User: How does this antibody Fv sit on its target, a YybH family protein from Ruegeria?

Target: MYDGKTMRMAVRDELDKLFEDYLIAYRQADADGCAAMYSVEAQLFSPFGSATGRKAIAELHRDWFTEGTENKSLTVLDSGQSGNLAWCLASFSEGEAAENGVSLNVLERQANGTWLIQMSSLNES

Starting design: VH: QVQLQESGPGLVKPSETLSLTCTVSGFSASKSDVHWVRQAPGKGLEWLGVIFYTGRTNYNTPFTSRLTISVDTSKNQFSLKLSSVTAADTAVYYCARRKWKTIEHWGQGTLVTVSS VL: EIVLTQSPDFQSVTPKEKVTITCRASQSVSIRLHWYQQKPDQSPKLLIKHATTLASGIPSRFSGSGSGTDFTLTINSLEAEDAATYYCQQNRSKPYTFGQGTKLEIK

Predicted starting complex, target first:
Amino acid sequence: MYDGKTMRMAVRDELDKLFEDYLIAYRQADADGCAAMYSVEAQLFSPFGSATGRKAIAELHRDWFTEGTENKSLTVLDSGQSGNLAWCLASFSEGEAAENGVSLNVLERQANGTWLIQMSSLNES
Amino acid sequence: QVQLQESGPGLVKPSETLSLTCTVSGFSASKSDVHWVRQAPGKGLEWLGVIFYTGRTNYNTPFTSRLTISVDTSKNQFSLKLSSVTAADTAVYYCARRKWKTIEHWGQGTLVTVSS
Amino acid sequence: EIVLTQSPDFQSVTPKEKVTITCRASQSVSIRLHWYQQKPDQSPKLLIKHATTLASGIPSRFSGSGSGTDFTLTINSLEAEDAATYYCQQNRSKPYTFGQGTKLEIK
Repeated sequence: MYDGKTMRMAVRDELDKLFEDYLIAYRQADADGCAAMYSVEAQLFSPFGSATGRKAIAELHRDWFTEGTENKSLTVLDSGQSGNLAWCLASFSEGEAAENGVSLNVLERQANGTWLIQMSSLNES
Repeated sequence: QVQLQESGPGLVKPSETLSLTCTVSGFSASKSDVHWVRQAPGKGLEWLGVIFYTGRTNYNTPFTSRLTISVDTSKNQFSLKLSSVTAADTAVYYCARRKWKTIEHWGQGTLVTVSS
Repeated sequence: EIVLTQSPDFQSVTPKEKVTITCRASQSVSIRLHWYQQKPDQSPKLLIKHATTLASGIPSRFSGSGSGTDFTLTINSLEAEDAATYYCQQNRSKPYTFGQGTKLEIK
């Protein structure tokens, strides 16, 4: 419960919402929507391509969408916060039970109170 | 262990239908994209098409009128039918699984000869 | 459709040499370019995915580079078992296409 003086809720709930919004954009093949979850100068590293900056991250997602966007899954496994910095570990898959990956994300809370991804590293499980 | 194995008749007569199965293990056919690729003797690789885990298909342009790719998820099997074959359809036929946006796990291939 | 043109078509090589094979796409494929190795009477084997990423179990003497239209596969110290035909493949745009192949033989 938040009433203006209460410590914020655990960052986990906020990150769950962020990744739910990311998945909605992903399933709609909305590259700019996916990239909007990242800061302007964010870095994304993955075995499927790497990108620096929001514009390049959008381009990378356009590449990823060419194989399809349905049934993408992503679940936050763990998270933590220190001040305006957060981290989270998330699992993801593209609809095959044996084909899983894990991402580590570093996020920064913005002046308007929202979280943006500053750095993301995707790894095969 | 992920495995794919193609099977079917090795000889097909011209104008008839080439029919192959791909039996898979180590992954679920209901949650996987499978591609078919062929290779004429002494020639390079030719992509034929894909069946996505959703059941949708996409075929290489020259084959759109002759090719059918399907799946029977209860048998963990994929099928390929190519109608109206000619000698030009003589090739080794492979099925292969998509992983991480690439074609990674291939069957051993099966040679189909189209001859009278 | 996107045409992939490999160079050279054939190369006779000596063990321990550095070998490069090129693949040129008729239009940009971004990083959606992959390399396969095929030995006689075997199915293709994925070597490099997404232009630069080594596939699982592939020796570190193999590497890939490039993006857009120009790509290179490098074998830094050729071994006898590397005699094979190498194909590039794109999956940026359907239909997916393969290069014509580059055959490497040991001198």

Expert: The structures here, and the effect of each substitution, are computed rather than measured. Numbering is sequential along each chain; HC and LC mark the binder's heavy and light chains, and unprefixed residues are the target's.

In CDR-H3, HC W100 rests against F48, F92, E99, N100, G101 and E124. Salt bridges surround it: HC R98 and LC R32 with E67, HC K101 with E94, LC R92 with D63, and LC K49 with E124. LC H50 also touches F48, and HC Y53 hydrogen-bonds to N71.

User: How does LC N91->G look for binding?

Expert: Unremarkable, with predicted binding about unchanged. This CDR-L3 asparagine only grazes E67, and glycine makes no lasting contact. HC K101 gains contact with F48, while LC R32 loses its hydrogen bond to T66 and its packing against E67. The starting design remains the running best.

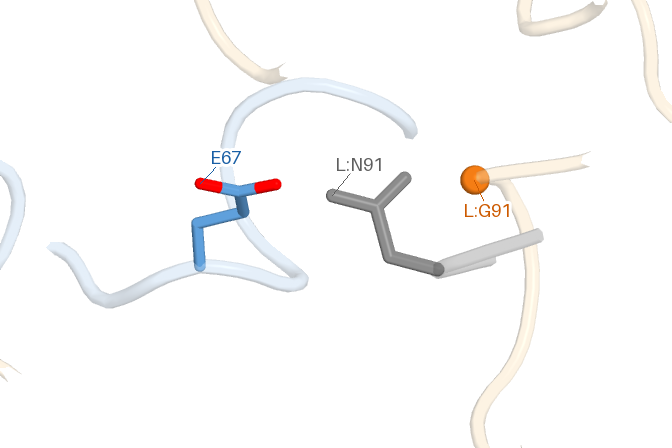
LC N91->G beside target E67, with the old side chain gray, the new one orange and the target blue. Throughout, dashed lines are the polar contacts of just the one model drawn; some don't hold up in repeat predictions, and the text doesn't count them.

User: Following HC W100->T, how does the design compare with the running best?

Expert: It is predicted to bind worse. Tryptophan spreads across the patch around F48 and F92, which a small threonine probably cannot cover, although no reliable pose emerges to show this.

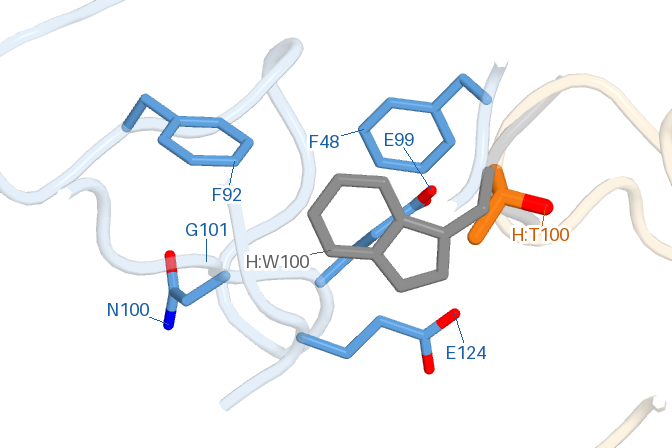
HC W100->T laid onto the earlier pose, near target F48, F92, E99 and E124.

User: Would ordering HC R98->E give me a better binder?

Expert: No, a worse one is predicted. Arginine pairs with E67 on a target helix. The variant's placement is uncertain, but reversing the charge likely turns attraction into repulsion.

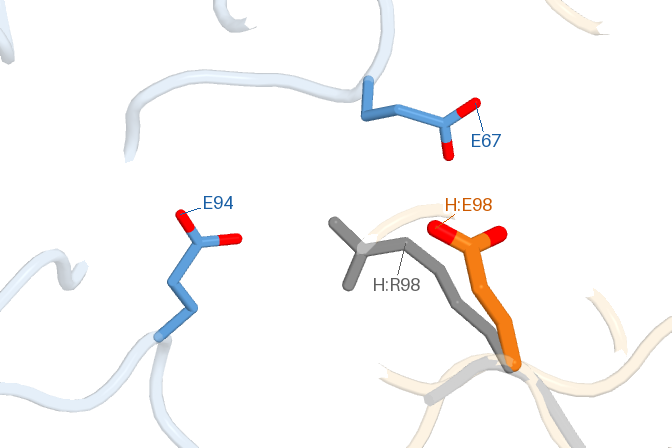
HC R98->E laid onto the earlier pose, with target E67 and E94.

User: How does HC K101->D look?

Expert: Poor; predicted binding deteriorates. Lysine lies against W64 and E67 and pairs with E94. The new contacts are unresolved, but a short, negative aspartate seems ill suited to those glutamates.

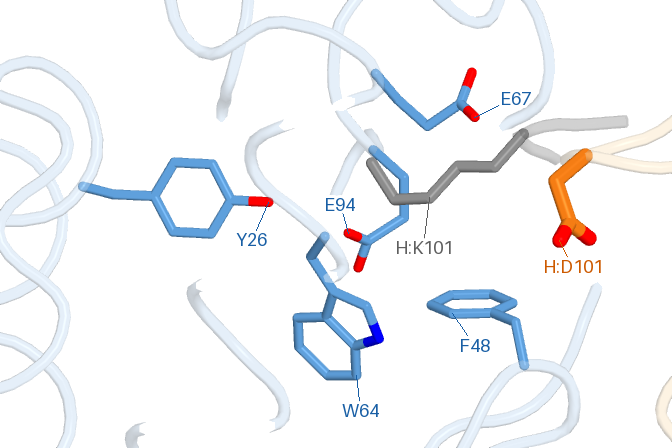
HC K101->D with target F48, W64, E67 and E94.

User: How does HC W100->K compare with the running best?

Expert: Its computed binding is weaker, and it finds no dependable pose. Lysine might complement E99 and E124, but charge apparently cannot replace a broad ring against F48 and F92.

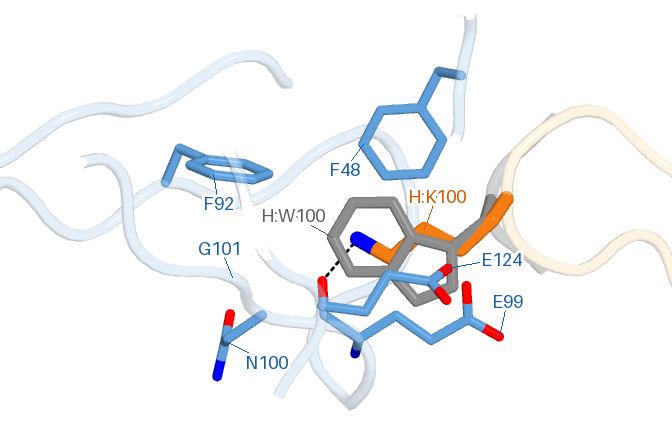
HC W100->K among target F48, F92, E99 and E124.

User: Would LC S30->R give me a better binder?

Expert: No, an equivalent one is expected. This CDR-L1 serine just brushes D63. Arginine could in principle reach nearby acids, but the pose is too uncertain to establish a salt bridge. The substitution is not kept.

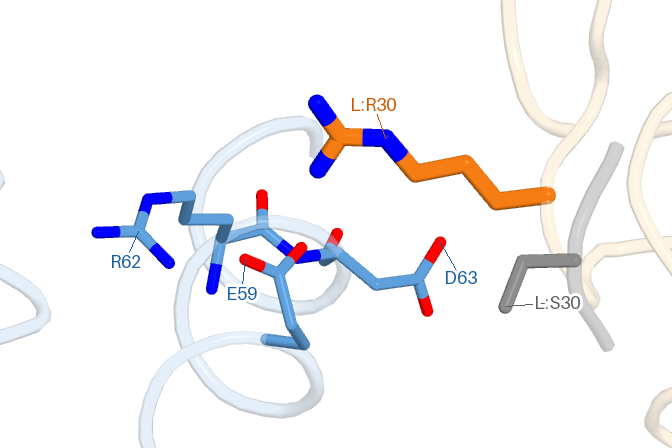
LC S30->R near target E59, R62 and D63.

User: How does LC R92->I look for binding?

Expert: Poor, with a drop in predicted binding. Isoleucine cannot replace this CDR-L3 arginine's salt bridge to D63. That is a plausible cause, though the variant cannot be placed reliably.

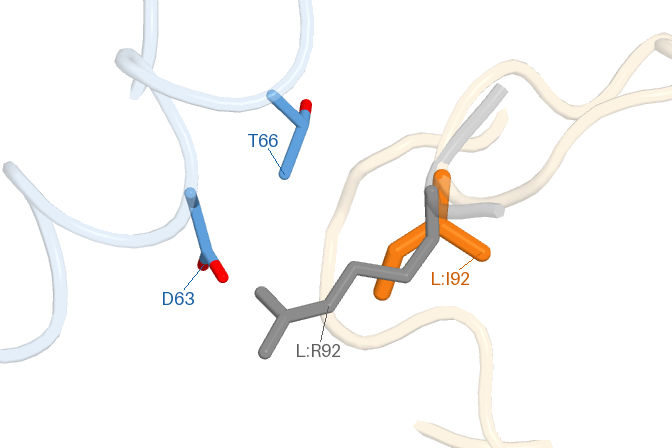
LC R92->I beside target D63 and T66.

User: Following HC T102->A + LC S30->F, how does the design compare?

Expert: It is predicted to bind far better and becomes the running best. Where serine skimmed D63, LC F30 lies along the helix against E59, L60 and D63. HC position 102, in CDR-H3, makes no stable contact before or after.

Elsewhere, HC K99 replaces LC K49 as the salt-bridge partner of E124, and HC K101 meets F48. HC W100 loses contact with G101, and LC R32 loses its hydrogen bond to T66. The ring's added packing is an appealing explanation, but neither substitution is tested alone, so the credit belongs to the pair.

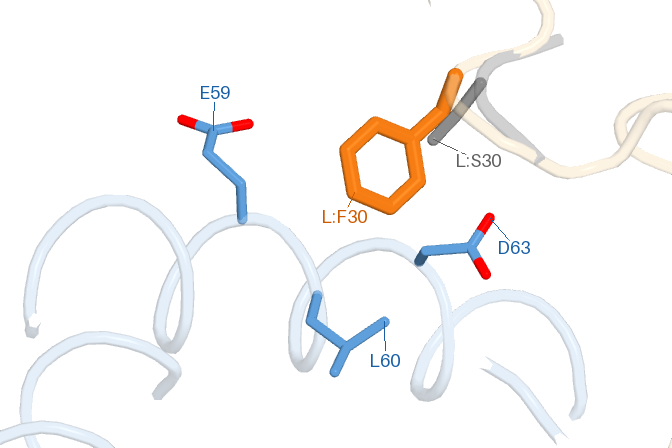
LC S30->F with target E59, L60 and D63.

User: Would ordering HC R98->G improve on what I have now?

Expert: No, a far worse binder is predicted. In the running best, this arginine forms salt bridges with E67, E96 and E99. Glycine loses them all, likely leaving the acidic cluster short of positive charge. A new contact between HC Y53 and A98 does not compensate.

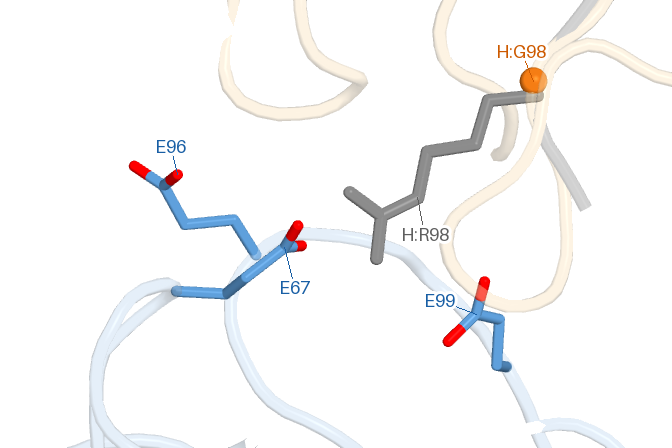
HC R98->G with target E67, E96 and E99.

User: How does HC K31->I look?

Expert: Very poor; modelled binding deteriorates sharply. This CDR-H1 lysine touches A97 and shares a backbone hydrogen bond with A98. Branched isoleucine may disturb that loop-to-loop fit, but without a trustworthy pose the cause stays open.

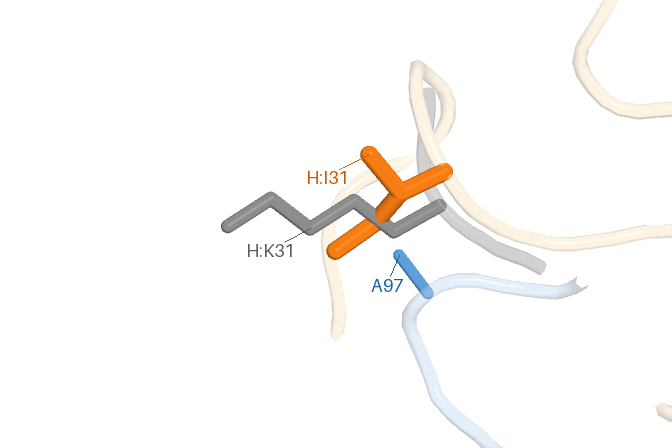
HC K31->I laid onto the earlier pose, beside target A97.

User: How does HC R98->K compare with the running best?

Expert: It is predicted to bind comparably, so arginine stays. Lysine keeps the bridge to E67 but not those to E96 and E99, while LC R32 regains its hydrogen bond to T66. Alongside the glutamate and glycine results, this suggests that a positive charge reaching E67 matters most here.

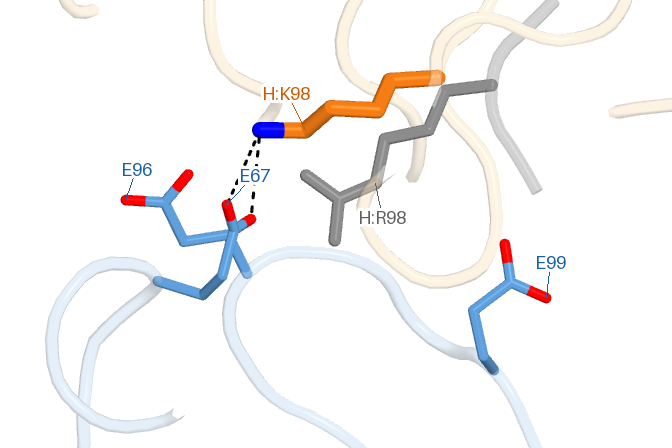
HC R98->K with target E67, E96 and E99.

User: Would LC R92->N give me a better binder?

Expert: No, a much worse one is expected. Neutral asparagine cannot form the salt bridge with D63, and the pose is unsettled. Since polar and hydrophobic replacements both lose ground, the charge itself probably counts.

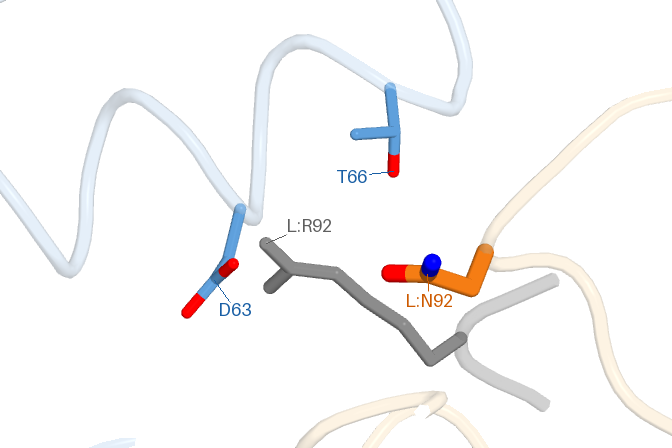
LC R92->N beside target D63 and T66.

User: How does HC N58->S look for binding?

Expert: Promising: predicted binding improves, making this the running best. Neither residue at this CDR-H2 position holds a contact with the target, so the contacts do not explain the gain.

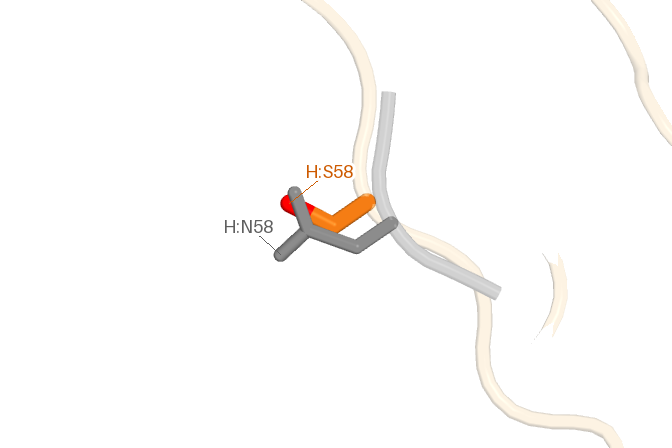
HC N58->S, with no target residue close enough to draw.

User: Following HC W100->F, how does the design compare?

Expert: It is predicted to bind worse. Phenylalanine still meets P47, F48, E99 and E124, but loses contact with F92 and N100 and the hydrogen bonds to E99 and E124. HC K101 also loses its bridge to E94, although HC K99 gains packing against E124 and LC K49 against P47. Aromatic character alone seems insufficient; tryptophan's larger ring and its NH group may both help.

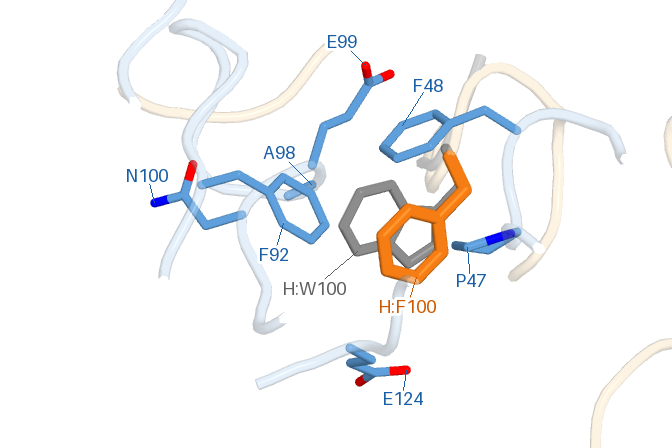
HC W100->F among target P47, F48, F92, E99, N100 and E124.

User: Would ordering HC Y53->N + LC R32->L give me a better binder?

Expert: No, the prediction is far worse. HC Y53, in CDR-H2, hydrogen-bonds to N71 and touches E96, while LC R32, in CDR-L1, pairs with D63 and E67. Losing the ring, the charge or both could be responsible, and no credible pose is available to examine.

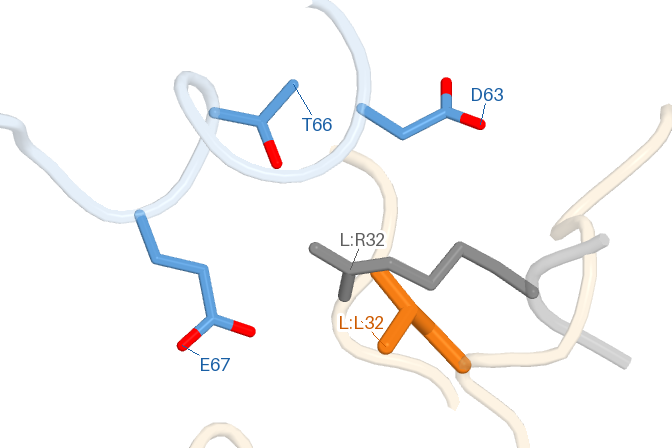
LC R32->L with target D63, T66 and E67.

User: How does LC N91->G look on the current running best?

Expert: Promising: computed binding improves, and the substitution is carried forward. Asparagine has no steady contact here, and glycine only grazes E67. The larger changes are in the heavy chain, where HC D33 settles against A97 and A98, hydrogen-bonds to the A98 backbone and escapes the like charge of E96. Meanwhile, HC K31 loses its packing against A97, and HC Y53 its hydrogen bond to N71.

Glycine may let the loops reseat. It makes little difference in the starting design, so its value appears to depend on the other substitutions.

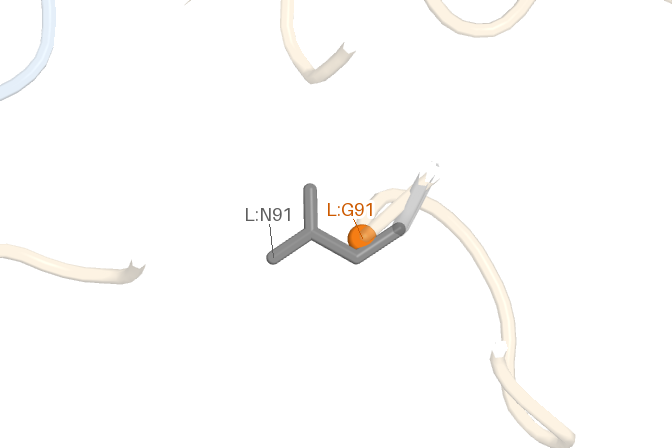
LC N91->G, with no target residue near enough to show.

User: How does LC R32->Y + LC H50->V compare with the running best?

Expert: It is predicted to bind far worse. Tyrosine removes the charge that pairs with D63, and valine removes the CDR-L2 ring lying against F48. The new pose is uncertain, and the two effects cannot be separated.

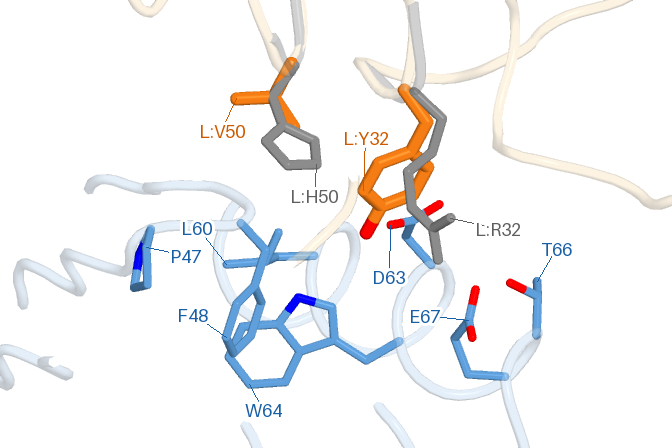
LC R32->Y + LC H50->V laid onto the earlier pose, near target P47, F48, D63 and E67.

User: Which design is best overall?

Expert: The one carrying HC N58->S + HC T102->A + LC S30->F + LC N91->G. It is predicted to bind far better than the start, with a confidently modelled interface.

Final design: VH: QVQLQESGPGLVKPSETLSLTCTVSGFSASKSDVHWVRQAPGKGLEWLGVIFYTGRTSYNTPFTSRLTISVDTSKNQFSLKLSSVTAADTAVYYCARRKWKAIEHWGQGTLVTVSS VL: EIVLTQSPDFQSVTPKEKVTITCRASQSVFIRLHWYQQKPDQSPKLLIKHATTLASGIPSRFSGSGSGTDFTLTINSLEAEDAATYYCQQGRSKPYTFGQGTKLEIK

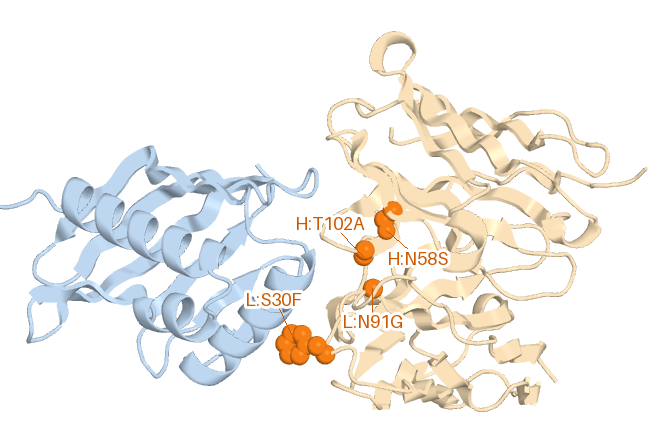
The final complex, with the target pale blue, the binder pale orange and side chains that differ from the start as orange spheres.

User: What does this target want from a binder?

Expert: The predictions favor a large aromatic anchor surrounded by positive charge. The anchor is tryptophan at HC 100, against P47, F48 and F92. HC 98 suits arginine or lysine facing E67, LC 92 suits arginine facing D63, and lysine outperforms the replacements tried at HC 31 and HC 101.

They also favor LC F30 along the E59, L60 and D63 surface together with HC A102, plus HC S58 and, in that setting, LC G91, both of which probably act indirectly.

They argue against shrinking the anchor, putting acids at HC 98 or HC 101, and removing the charge at HC 98 or LC 92. LC R32, LC H50 and HC Y53 look worth keeping too, though that evidence comes only from paired substitutions.